# Reading a minibinder's interface with interleukin-15

The starting design is a 72-residue minibinder that lays two helices against interleukin-15 (isoform IL15-S21AA), an immune cytokine.

Starting design: NEEEERREKFINRLERILPRLGRVERRLEGAIEALENGDYEAAYRAAQAAEFISELAQFGLARVIRDIEAAQ

Target: MVLGTIDLCSCFSAGLPKTEANWVNVISDLKKIEDLIQSMHIDATLYTESDVHPSCKVTAMKCFLLELQVISLESGDASIHDTVENLIILANNSLSSNGNVTESGCKECEELEEKNIKEFLQSFVHIVQMFINTS

Structure prediction before any mutation:
Amino acid sequence: MVLGTIDLCSCFSAGLPKTEANWVNVISDLKKIEDLIQSMHIDATLYTESDVHPSCKVTAMKCFLLELQVISLESGDASIHDTVENLIILANNSLSSNGNVTESGCKECEELEEKNIKEFLQSFVHIVQMFINTS
Amino acid sequence: NEEEERREKFINRLERILPRLGRVERRLEGAIEALENGDYEAAYRAAQAAEFISELAQFGLARVIRDIEAAQ
Repeated sequence: MVLGTIDLCSCFSAGLPKTEANWVNVISDLKKIEDLIQSMHIDATLYTESDVHPSCKVTAMKCFLLELQVISLESGDASIHDTVENLIILANNSLSSNGNVTESGCKECEELEEKNIKEFLQSFVHIVQMFINTS
Repeated sequence: NEEEERREKFINRLERILPRLGRVERRLEGAIEALENGDYEAAYRAAQAAEFISELAQFGLARVIRDIEAAQ
């Protein structure tokens, strides 16, 4: 963990633990994607887990990340693509930092109901808040 | 009963994969239409989406097959 760069960075998350800072930046990326989609006509539906149990948060996050890539490809937009790529990097780095977490009894992605993009992104924000609140 | 509940879960998983295959079909139709209009960029994007969605459906199907085999 590099703490000495905080004064040289204009990022407000620089004072947070690396894992929590990554999840805060994921929230920012999700909000940017939400704003960008509003001007677009994308009719995709995504596997979306509502009411994620904390013991399955890693399994659920992996499904959210896969479905987010569907949005990126369906949009055909460079800004969405770059934002999704950054988000996935941040999320994967945070998941790796927490070590090897094994979860059992969790839903597979194809067990999940499909929701529209707005509902999907809203649920995505909620699971990220769970990661922030439980880290 | 547990066996009936397990079978219903397998059915539901397959039923949630079906719409994904329908989306693949629609993206392929869109790619064909784009090629008929000479729009190679649109065809490329539609084909890429179809490819990725197909891959996700394949993984889901493989998991269902694995779990059905384990239940026998």

The binder's first helix presents a row of arginines to acidic target residues, including Asp43, Glu67, Glu74, Glu110 and Glu114. Its second helix rests Phe52, Ile53 and Leu56 on a patch formed by the target's Leu66, Gln69, Val70 and Leu73, then reaches the target's Glu108 with Arg63 and Arg66.

All structures and effects on binding here are computed predictions, not measurements. Each design makes one swap in the template, meaning the best design so far, and is compared with it.

## The first helix and the acidic surface

The binder's Arg16 lies along the target's Glu110 to Glu113 and makes a backbone hydrogen bond to Tyr47. Should phenylalanine in place of Arg16 be considered a downgrade? Yes, a large predicted downgrade. The binder can no longer be placed reliably on the target, plausibly because an uncharged ring is a poor partner for this acidic stretch.

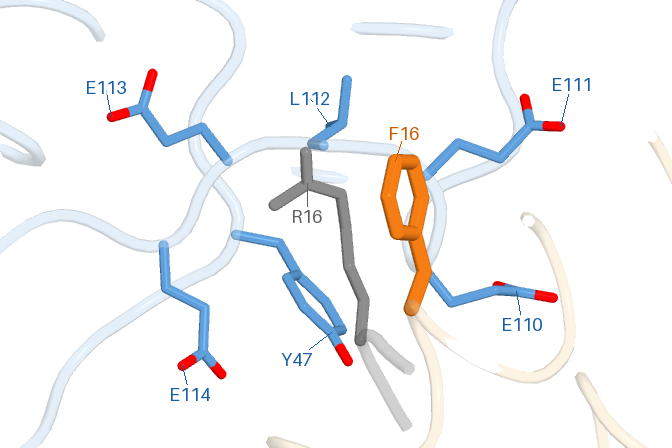
Phenylalanine (orange) in place of Arg16 (gray), with the target's Tyr47 and Glu110 to Glu114 in blue. These views use one predicted model apiece and draw its polar contacts as dashes; the text follows the consensus of the predictions, so the two can differ.

The binder's Pro19 only grazes the target's Glu114. Is arginine in place of Pro19 expected to enhance or reduce affinity? It is expected to enhance it, and this design becomes the template. Arg19 takes over the salt bridge to Glu114 from the binder's Arg20, while Arg16 trades some packing for a hydrogen bond to the backbone of the target's Glu110. The added charge may help, as may removing a proline, which tends to strain a helix.

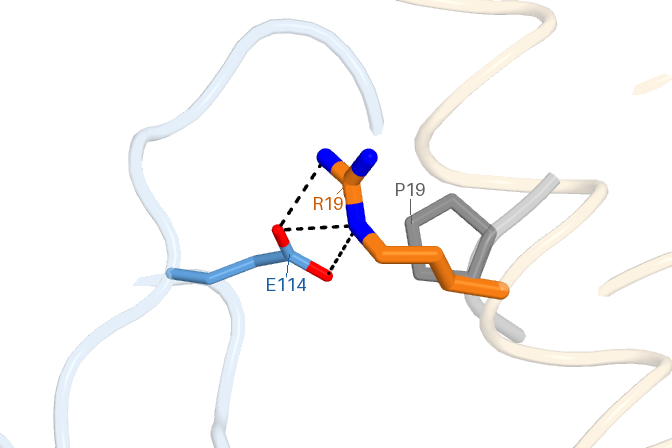
Arginine in place of Pro19, with the target's Glu114.

The binder's Arg20 hydrogen-bonds to the backbone of the target's Thr45, leans on Tyr47 and forms a salt bridge with Glu67. Is binding diminished with phenylalanine in place of Arg20? Yes, it is predicted to be greatly diminished, and no dependable arrangement of the complex emerges. A ring could lie against tyrosine, but it offers neither a charge nor a hydrogen bond donor, which probably explains the loss.

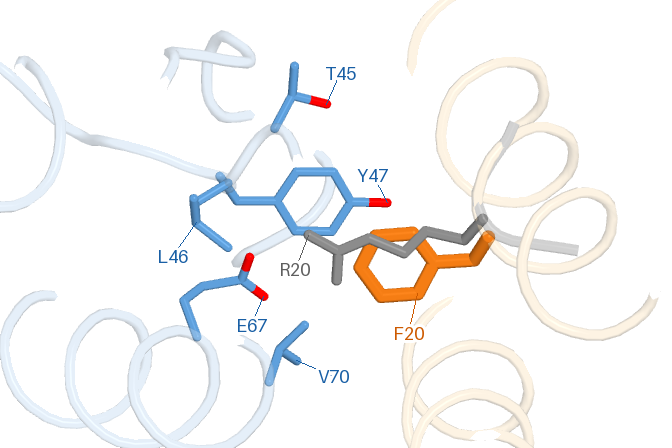
Phenylalanine in place of Arg20, overlaid on the template's pose near the target's Thr45, Tyr47 and Glu67.

The binder's Arg13 touches the target's Glu110 and Glu111, pairing its charge with Glu110. What is the verdict on glutamine in place of Arg13? Strongly detrimental, by prediction. Glutamine still touches both glutamates but loses the salt bridge, and a new one between the binder's Lys9 and the target's Glu111 does not make up for it. The charge seems to matter at this particular spot.

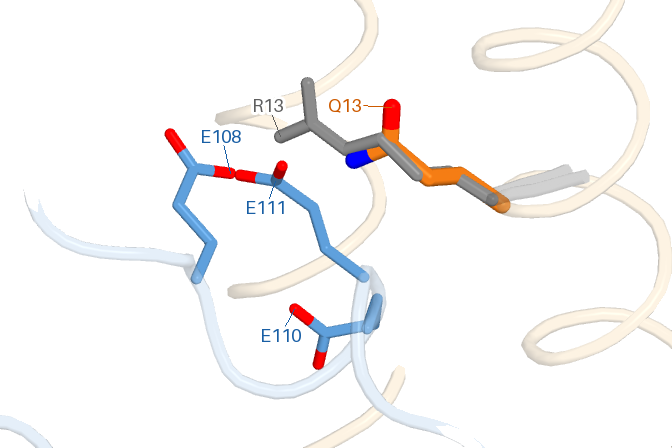
Glutamine in place of Arg13, with the target's Glu108, Glu110 and Glu111.

Return to the binder's Arg20, which links the target's Thr45, Tyr47 and Glu67. Would valine in place of Arg20 count as a downgrade? Yes, the computed downgrade is severe, and the binder's position becomes uncertain. Short, branched and nonpolar, valine presumably cannot reach or satisfy the arginine's polar partners.

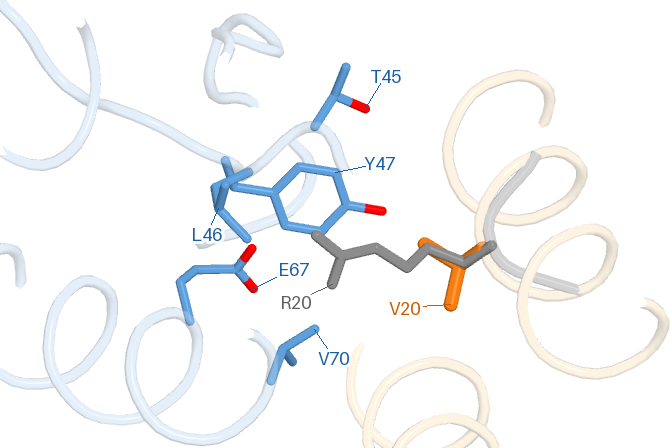
Valine in place of Arg20, overlaid on the template's pose near the target's Thr45, Tyr47 and Glu67.

Farther along the helix, the binder's Arg27 rests against the target's Glu74 in a salt bridge. Should we expect lysine in place of Arg27 to raise or lower affinity? We should expect a rise, and the swap joins Arg19 in the template. Lysine keeps the salt bridge with less packing. A positive charge appears sufficient here, though the contacts do not explain why lysine does better.

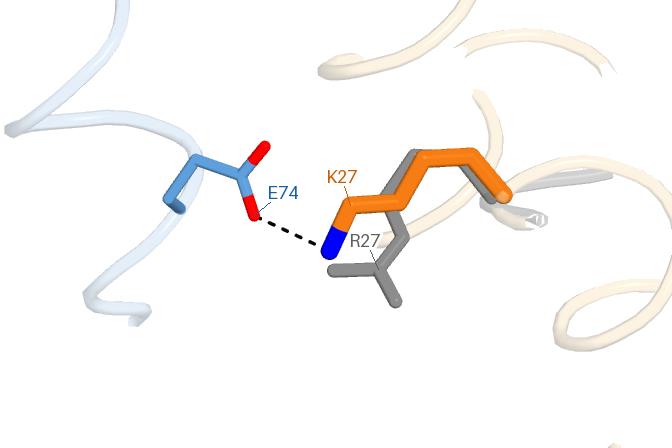
Lysine in place of Arg27, with the target's Glu74.

In this template, Arg20 still meets the target's Thr45, Tyr47 and Glu67. Is binding weakened by serine in place of Arg20? Yes, predicted binding is much weaker, with no trustworthy placement of the binder. Serine can form hydrogen bonds, but polarity without length or charge is apparently not enough.

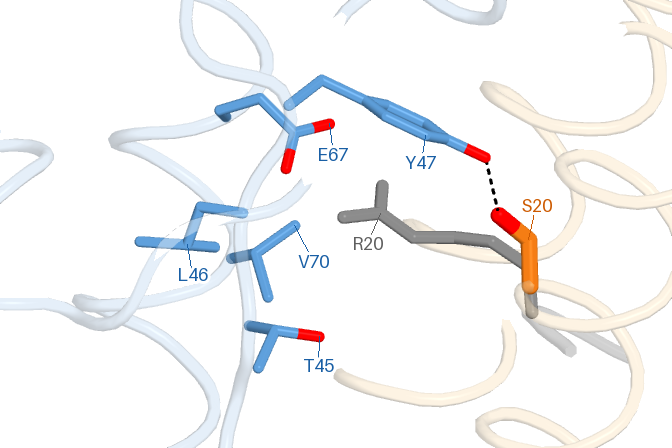
Serine in place of Arg20, with the target's Thr45, Tyr47 and Glu67.

## The middle of the second helix

The binder's Leu56 makes a hydrophobic contact with the target's Leu66. What is the verdict on threonine in place of Leu56? It is predicted to be detrimental. Threonine holds no lasting contact with the target, and the binder's Arg20 loses its hydrogen bond to the target's Thr45. The smaller, more polar side chain probably leaves Leu66 uncovered.

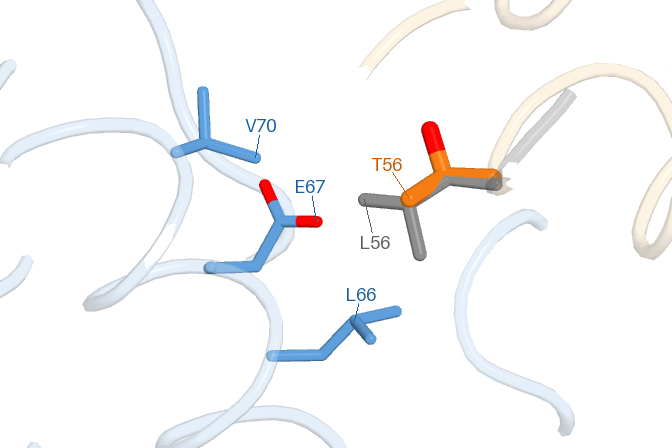
Threonine in place of Leu56, with the target's Leu66, Glu67 and Val70.

A turn away, the binder's Gly60 has only marginal contact with the target's Glu110. Is leucine in place of Gly60 a step down from the template? Yes, a steep one in the prediction, which cannot settle where the binder sits. Glycine has no side chain, and it may be what lets the helix approach so closely.

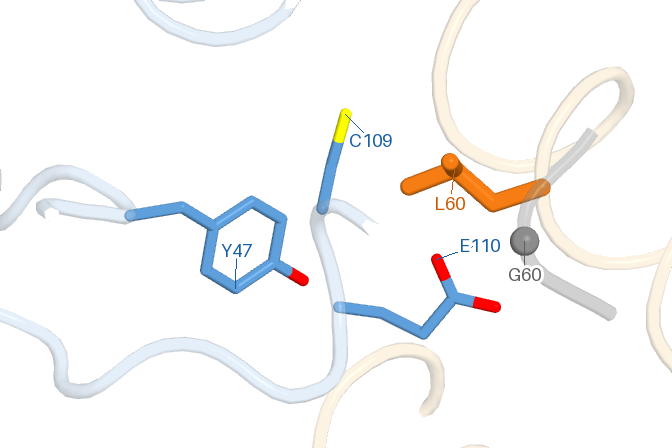
Leucine in place of Gly60, with the target's Tyr47, Cys109 and Glu110.

Asparagine in place of Gly60 puts a polar group where the binder just brushes the target's Glu110. Is it expected to enhance or reduce affinity? It is expected to reduce it sharply. Asparagine touches and hydrogen-bonds to Glu110, but the binder's Arg66 loses its salt bridge to the target's Glu108. Together with leucine, this suggests that added bulk disturbs the local fit, even when it brings a new bond.

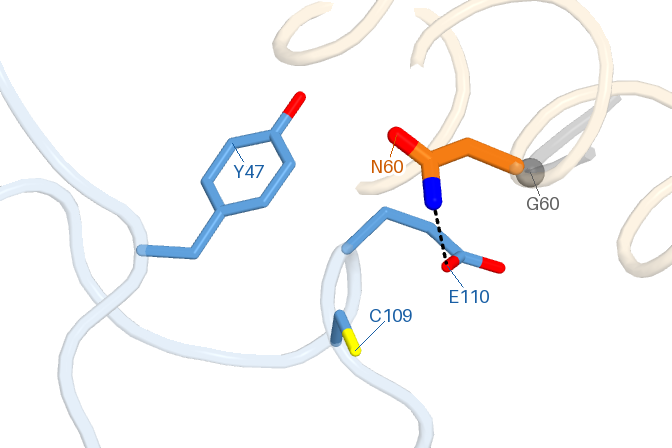
Asparagine in place of Gly60, with the target's Tyr47, Cys109 and Glu110.

## The first helix and the target's loops

The binder's Arg23 touches the target's Ala44, hydrogen-bonds to the Thr45 backbone and pairs with Glu74. Is binding diminished with glutamate in place of Arg23? Yes, modelled binding falls a long way. Those contacts disappear and a negative charge now sits near Glu74, so repulsion likely adds to the loss.

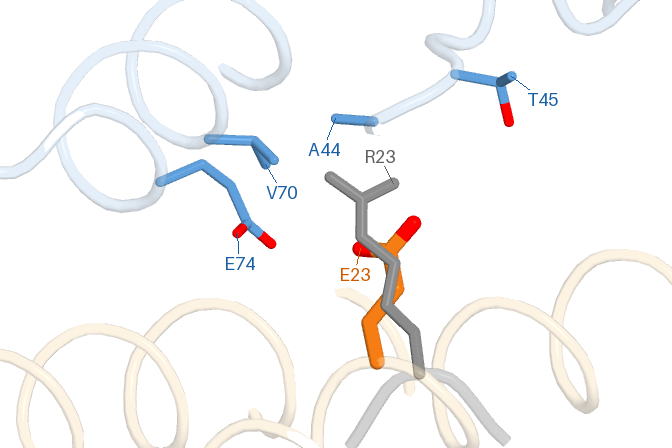
Glutamate in place of Arg23, with the target's Ala44, Thr45 and Glu74.

The binder's Arg16 now nestles against the target's Tyr47 and Leu112 and hydrogen-bonds to the backbone of Glu110, Glu111 and Leu112. How should we judge methionine in place of Arg16? As highly detrimental, according to the prediction. The backbone bond to Tyr47 survives, and methionine touches Tyr47, Glu113 and Glu114, but the other hydrogen bonds vanish. Like phenylalanine, it lacks the charged, hydrogen-donating tip this site seems to need.

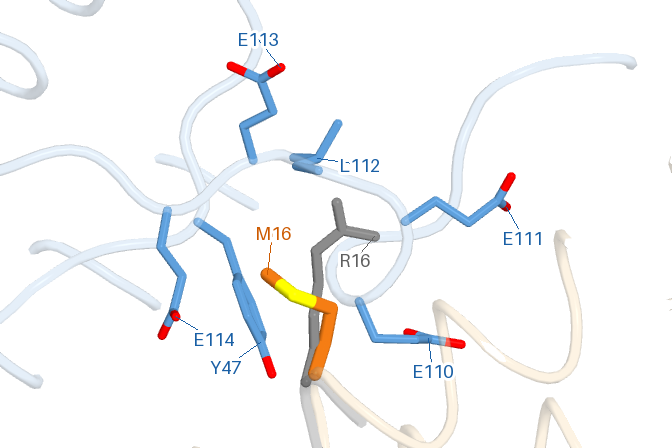
Methionine in place of Arg16, with the target's Tyr47 and Glu110 to Glu114.

The binder's Arg19 forms a salt bridge with the target's Glu114. Should lysine in place of Arg19 be considered a downgrade? Yes, a predicted downgrade. Lysine keeps the bridge and even adds packing against Glu114, so the contacts offer no clear reason. Arginine's broader charged group may simply pair better here.

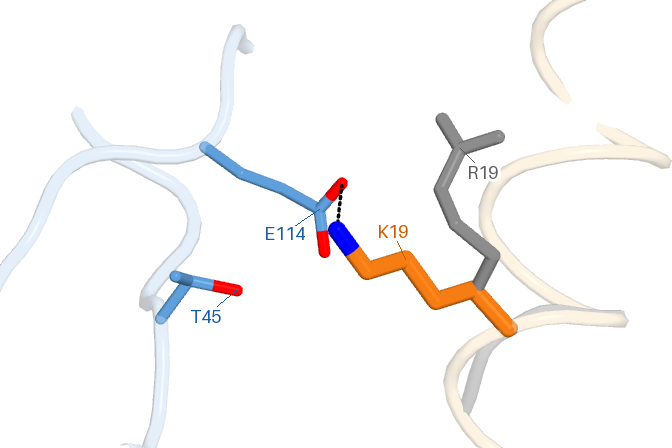
Lysine in place of Arg19, with the target's Thr45 and Glu114.

## The hydrophobic patch and its charged surroundings

Consider again the binder's Leu56, resting on the target's Leu66. Is phenylalanine in place of Leu56 expected to raise or lower affinity? It is expected to do neither, so leucine stays. The ring reaches the target's Tyr47, Leu66, Glu67, Val70 and Cys109, while the binder's Arg16 loses its backbone bond to Tyr47. Gains and losses may cancel: a wider footprint need not be a better one.

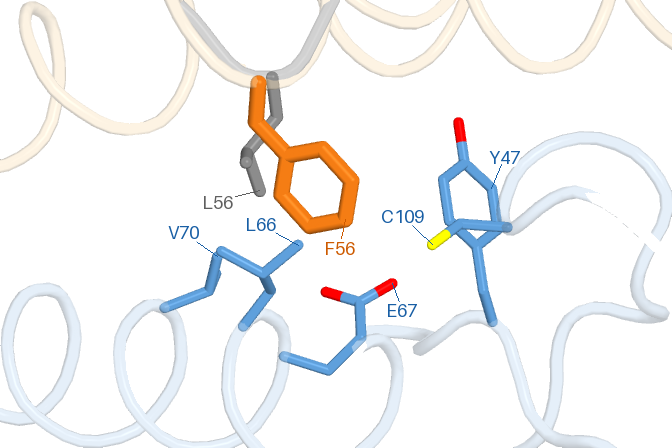
Phenylalanine in place of Leu56, with the target's Tyr47, Leu66, Glu67, Val70 and Cys109.

The binder's Arg63 lies against the target's Glu108 and forms salt bridges with it and Glu110. Does binding suffer with isoleucine in place of Arg63? Yes, it is predicted to suffer badly. Isoleucine still touches Glu108, but the bridges go, as does the one from the binder's Arg13 to Glu110. These charges may work as a network spanning both helices.

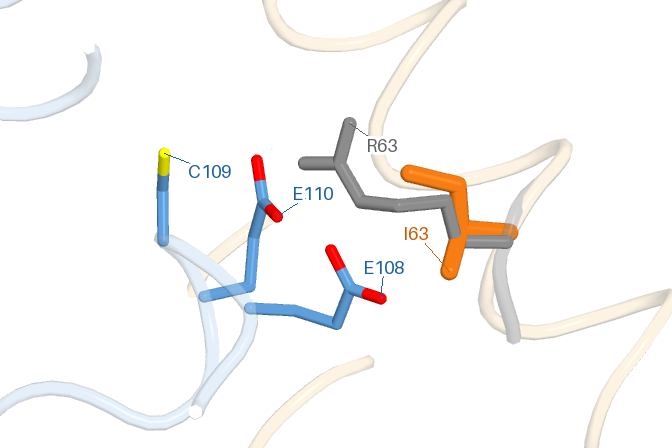
Isoleucine in place of Arg63, with the target's Glu108, Cys109 and Glu110.

Back on the first helix, Arg19 pairs with the target's Glu114. What is the verdict on phenylalanine in place of Arg19? The computed effect is very detrimental. The ring touches Glu114 without a salt bridge, and the binder's Arg16 loses its bond to the backbone of the target's Glu110. Since lysine costs less, charge is probably much of this position's value.

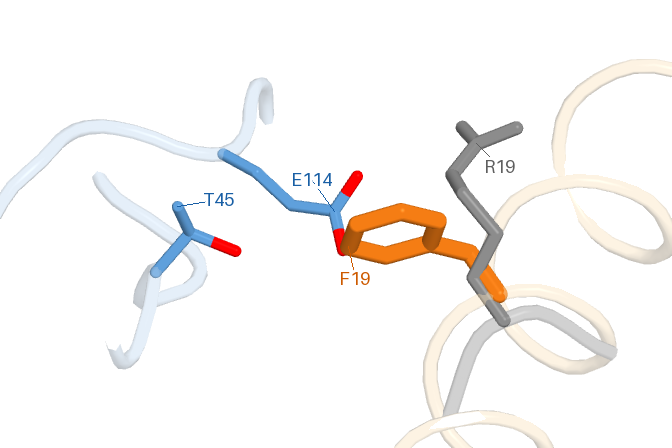
Phenylalanine in place of Arg19, with the target's Thr45 and Glu114.

Tryptophan in place of Arg20 changes the binder's link to the target's Thr45, Tyr47 and Glu67. Is this design a step down? Yes, it is predicted to fall far below the template, and its bound orientation is unresolved. With large, small, polar and nonpolar replacements all faring poorly, the site likely depends on arginine's combination of reach, charge and hydrogen bonding.

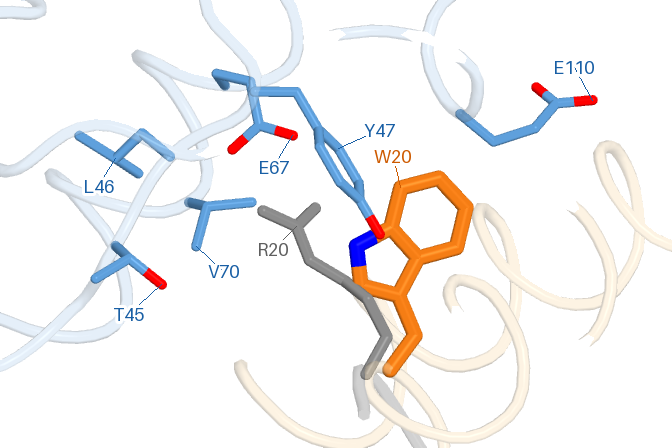
Tryptophan in place of Arg20, with the target's Thr45, Tyr47, Glu67 and Glu110.

The binder's Gln48 scarcely reaches the target's Leu73. Would isoleucine in place of Gln48 enhance or reduce affinity? Neither is expected, and the template keeps glutamine. Isoleucine does settle against Leu73, while the binder's Arg16 loses its bond to the backbone of the target's Glu111. Extra packing at this edge appears to add little overall.

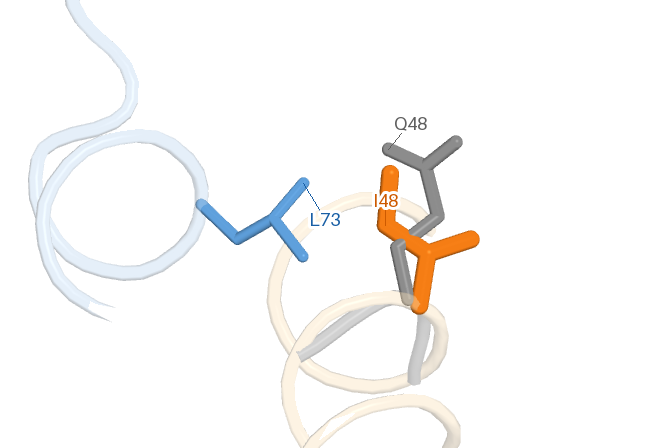
Isoleucine in place of Gln48, with the target's Leu73.

The binder's Phe52 covers the target's Gln69, Val70 and Leu73. Is binding diminished with tyrosine in place of Phe52? No, it is predicted to be enhanced, and this design becomes the template. Tyrosine preserves the ring's contacts and adds a hydrogen bond to the backbone of the target's Leu66, the likely source of the gain. Elsewhere, the binder's Arg23 gains a salt bridge to the target's Asp43, and its Arg16 lets go of the target's Glu111 backbone.

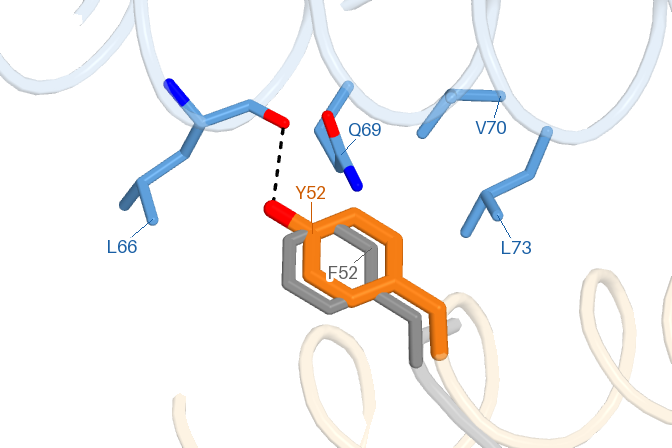
Tyrosine in place of Phe52, with the target's Leu66, Gln69, Val70 and Leu73.

## The whole interface

The best design carries arginine in place of Pro19, lysine in place of Arg27 and tyrosine in place of Phe52. It is predicted to bind far better than the starting design, and its interface is modelled with confidence.

Final design: NEEEERREKFINRLERILRRLGRVERKLEGAIEALENGDYEAAYRAAQAAEYISELAQFGLARVIRDIEAAQ

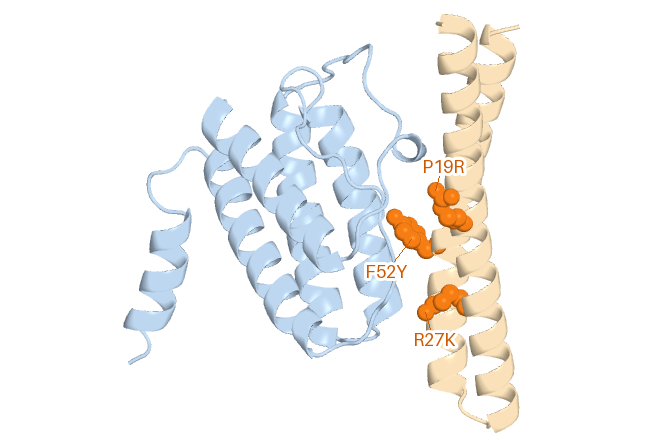
The final complex, with the target in pale blue, the binder in pale orange and the side chains that differ from the start as orange spheres.

Against this target, the predictions favor well-placed positive charges around a hydrophobic patch. The binder's Arg13 and Arg63 serve the target's Glu108 to Glu111 region, while its Arg16 donates hydrogen bonds to the backbone at the target's Glu110 and Leu112. Its Arg20 meets the target's Thr45, Tyr47 and Glu67, and its Arg23 pairs with the target's Asp43 and Glu74. The choice of positive residue is local: arginine is preferred at binder position 19, facing Glu114, and lysine at position 27, facing Glu74.

On the binder's second helix, the predictions favor tyrosine at position 52 for a ring that also donates a hydrogen bond, leucine or phenylalanine at 56 to cover the target's Leu66, and glycine at 60. They argue against neutralizing or reversing the key arginines, putting a small polar residue at 56, or adding bulk at 60. Extra hydrophobic contact at 48 or 56 brings no predicted gain.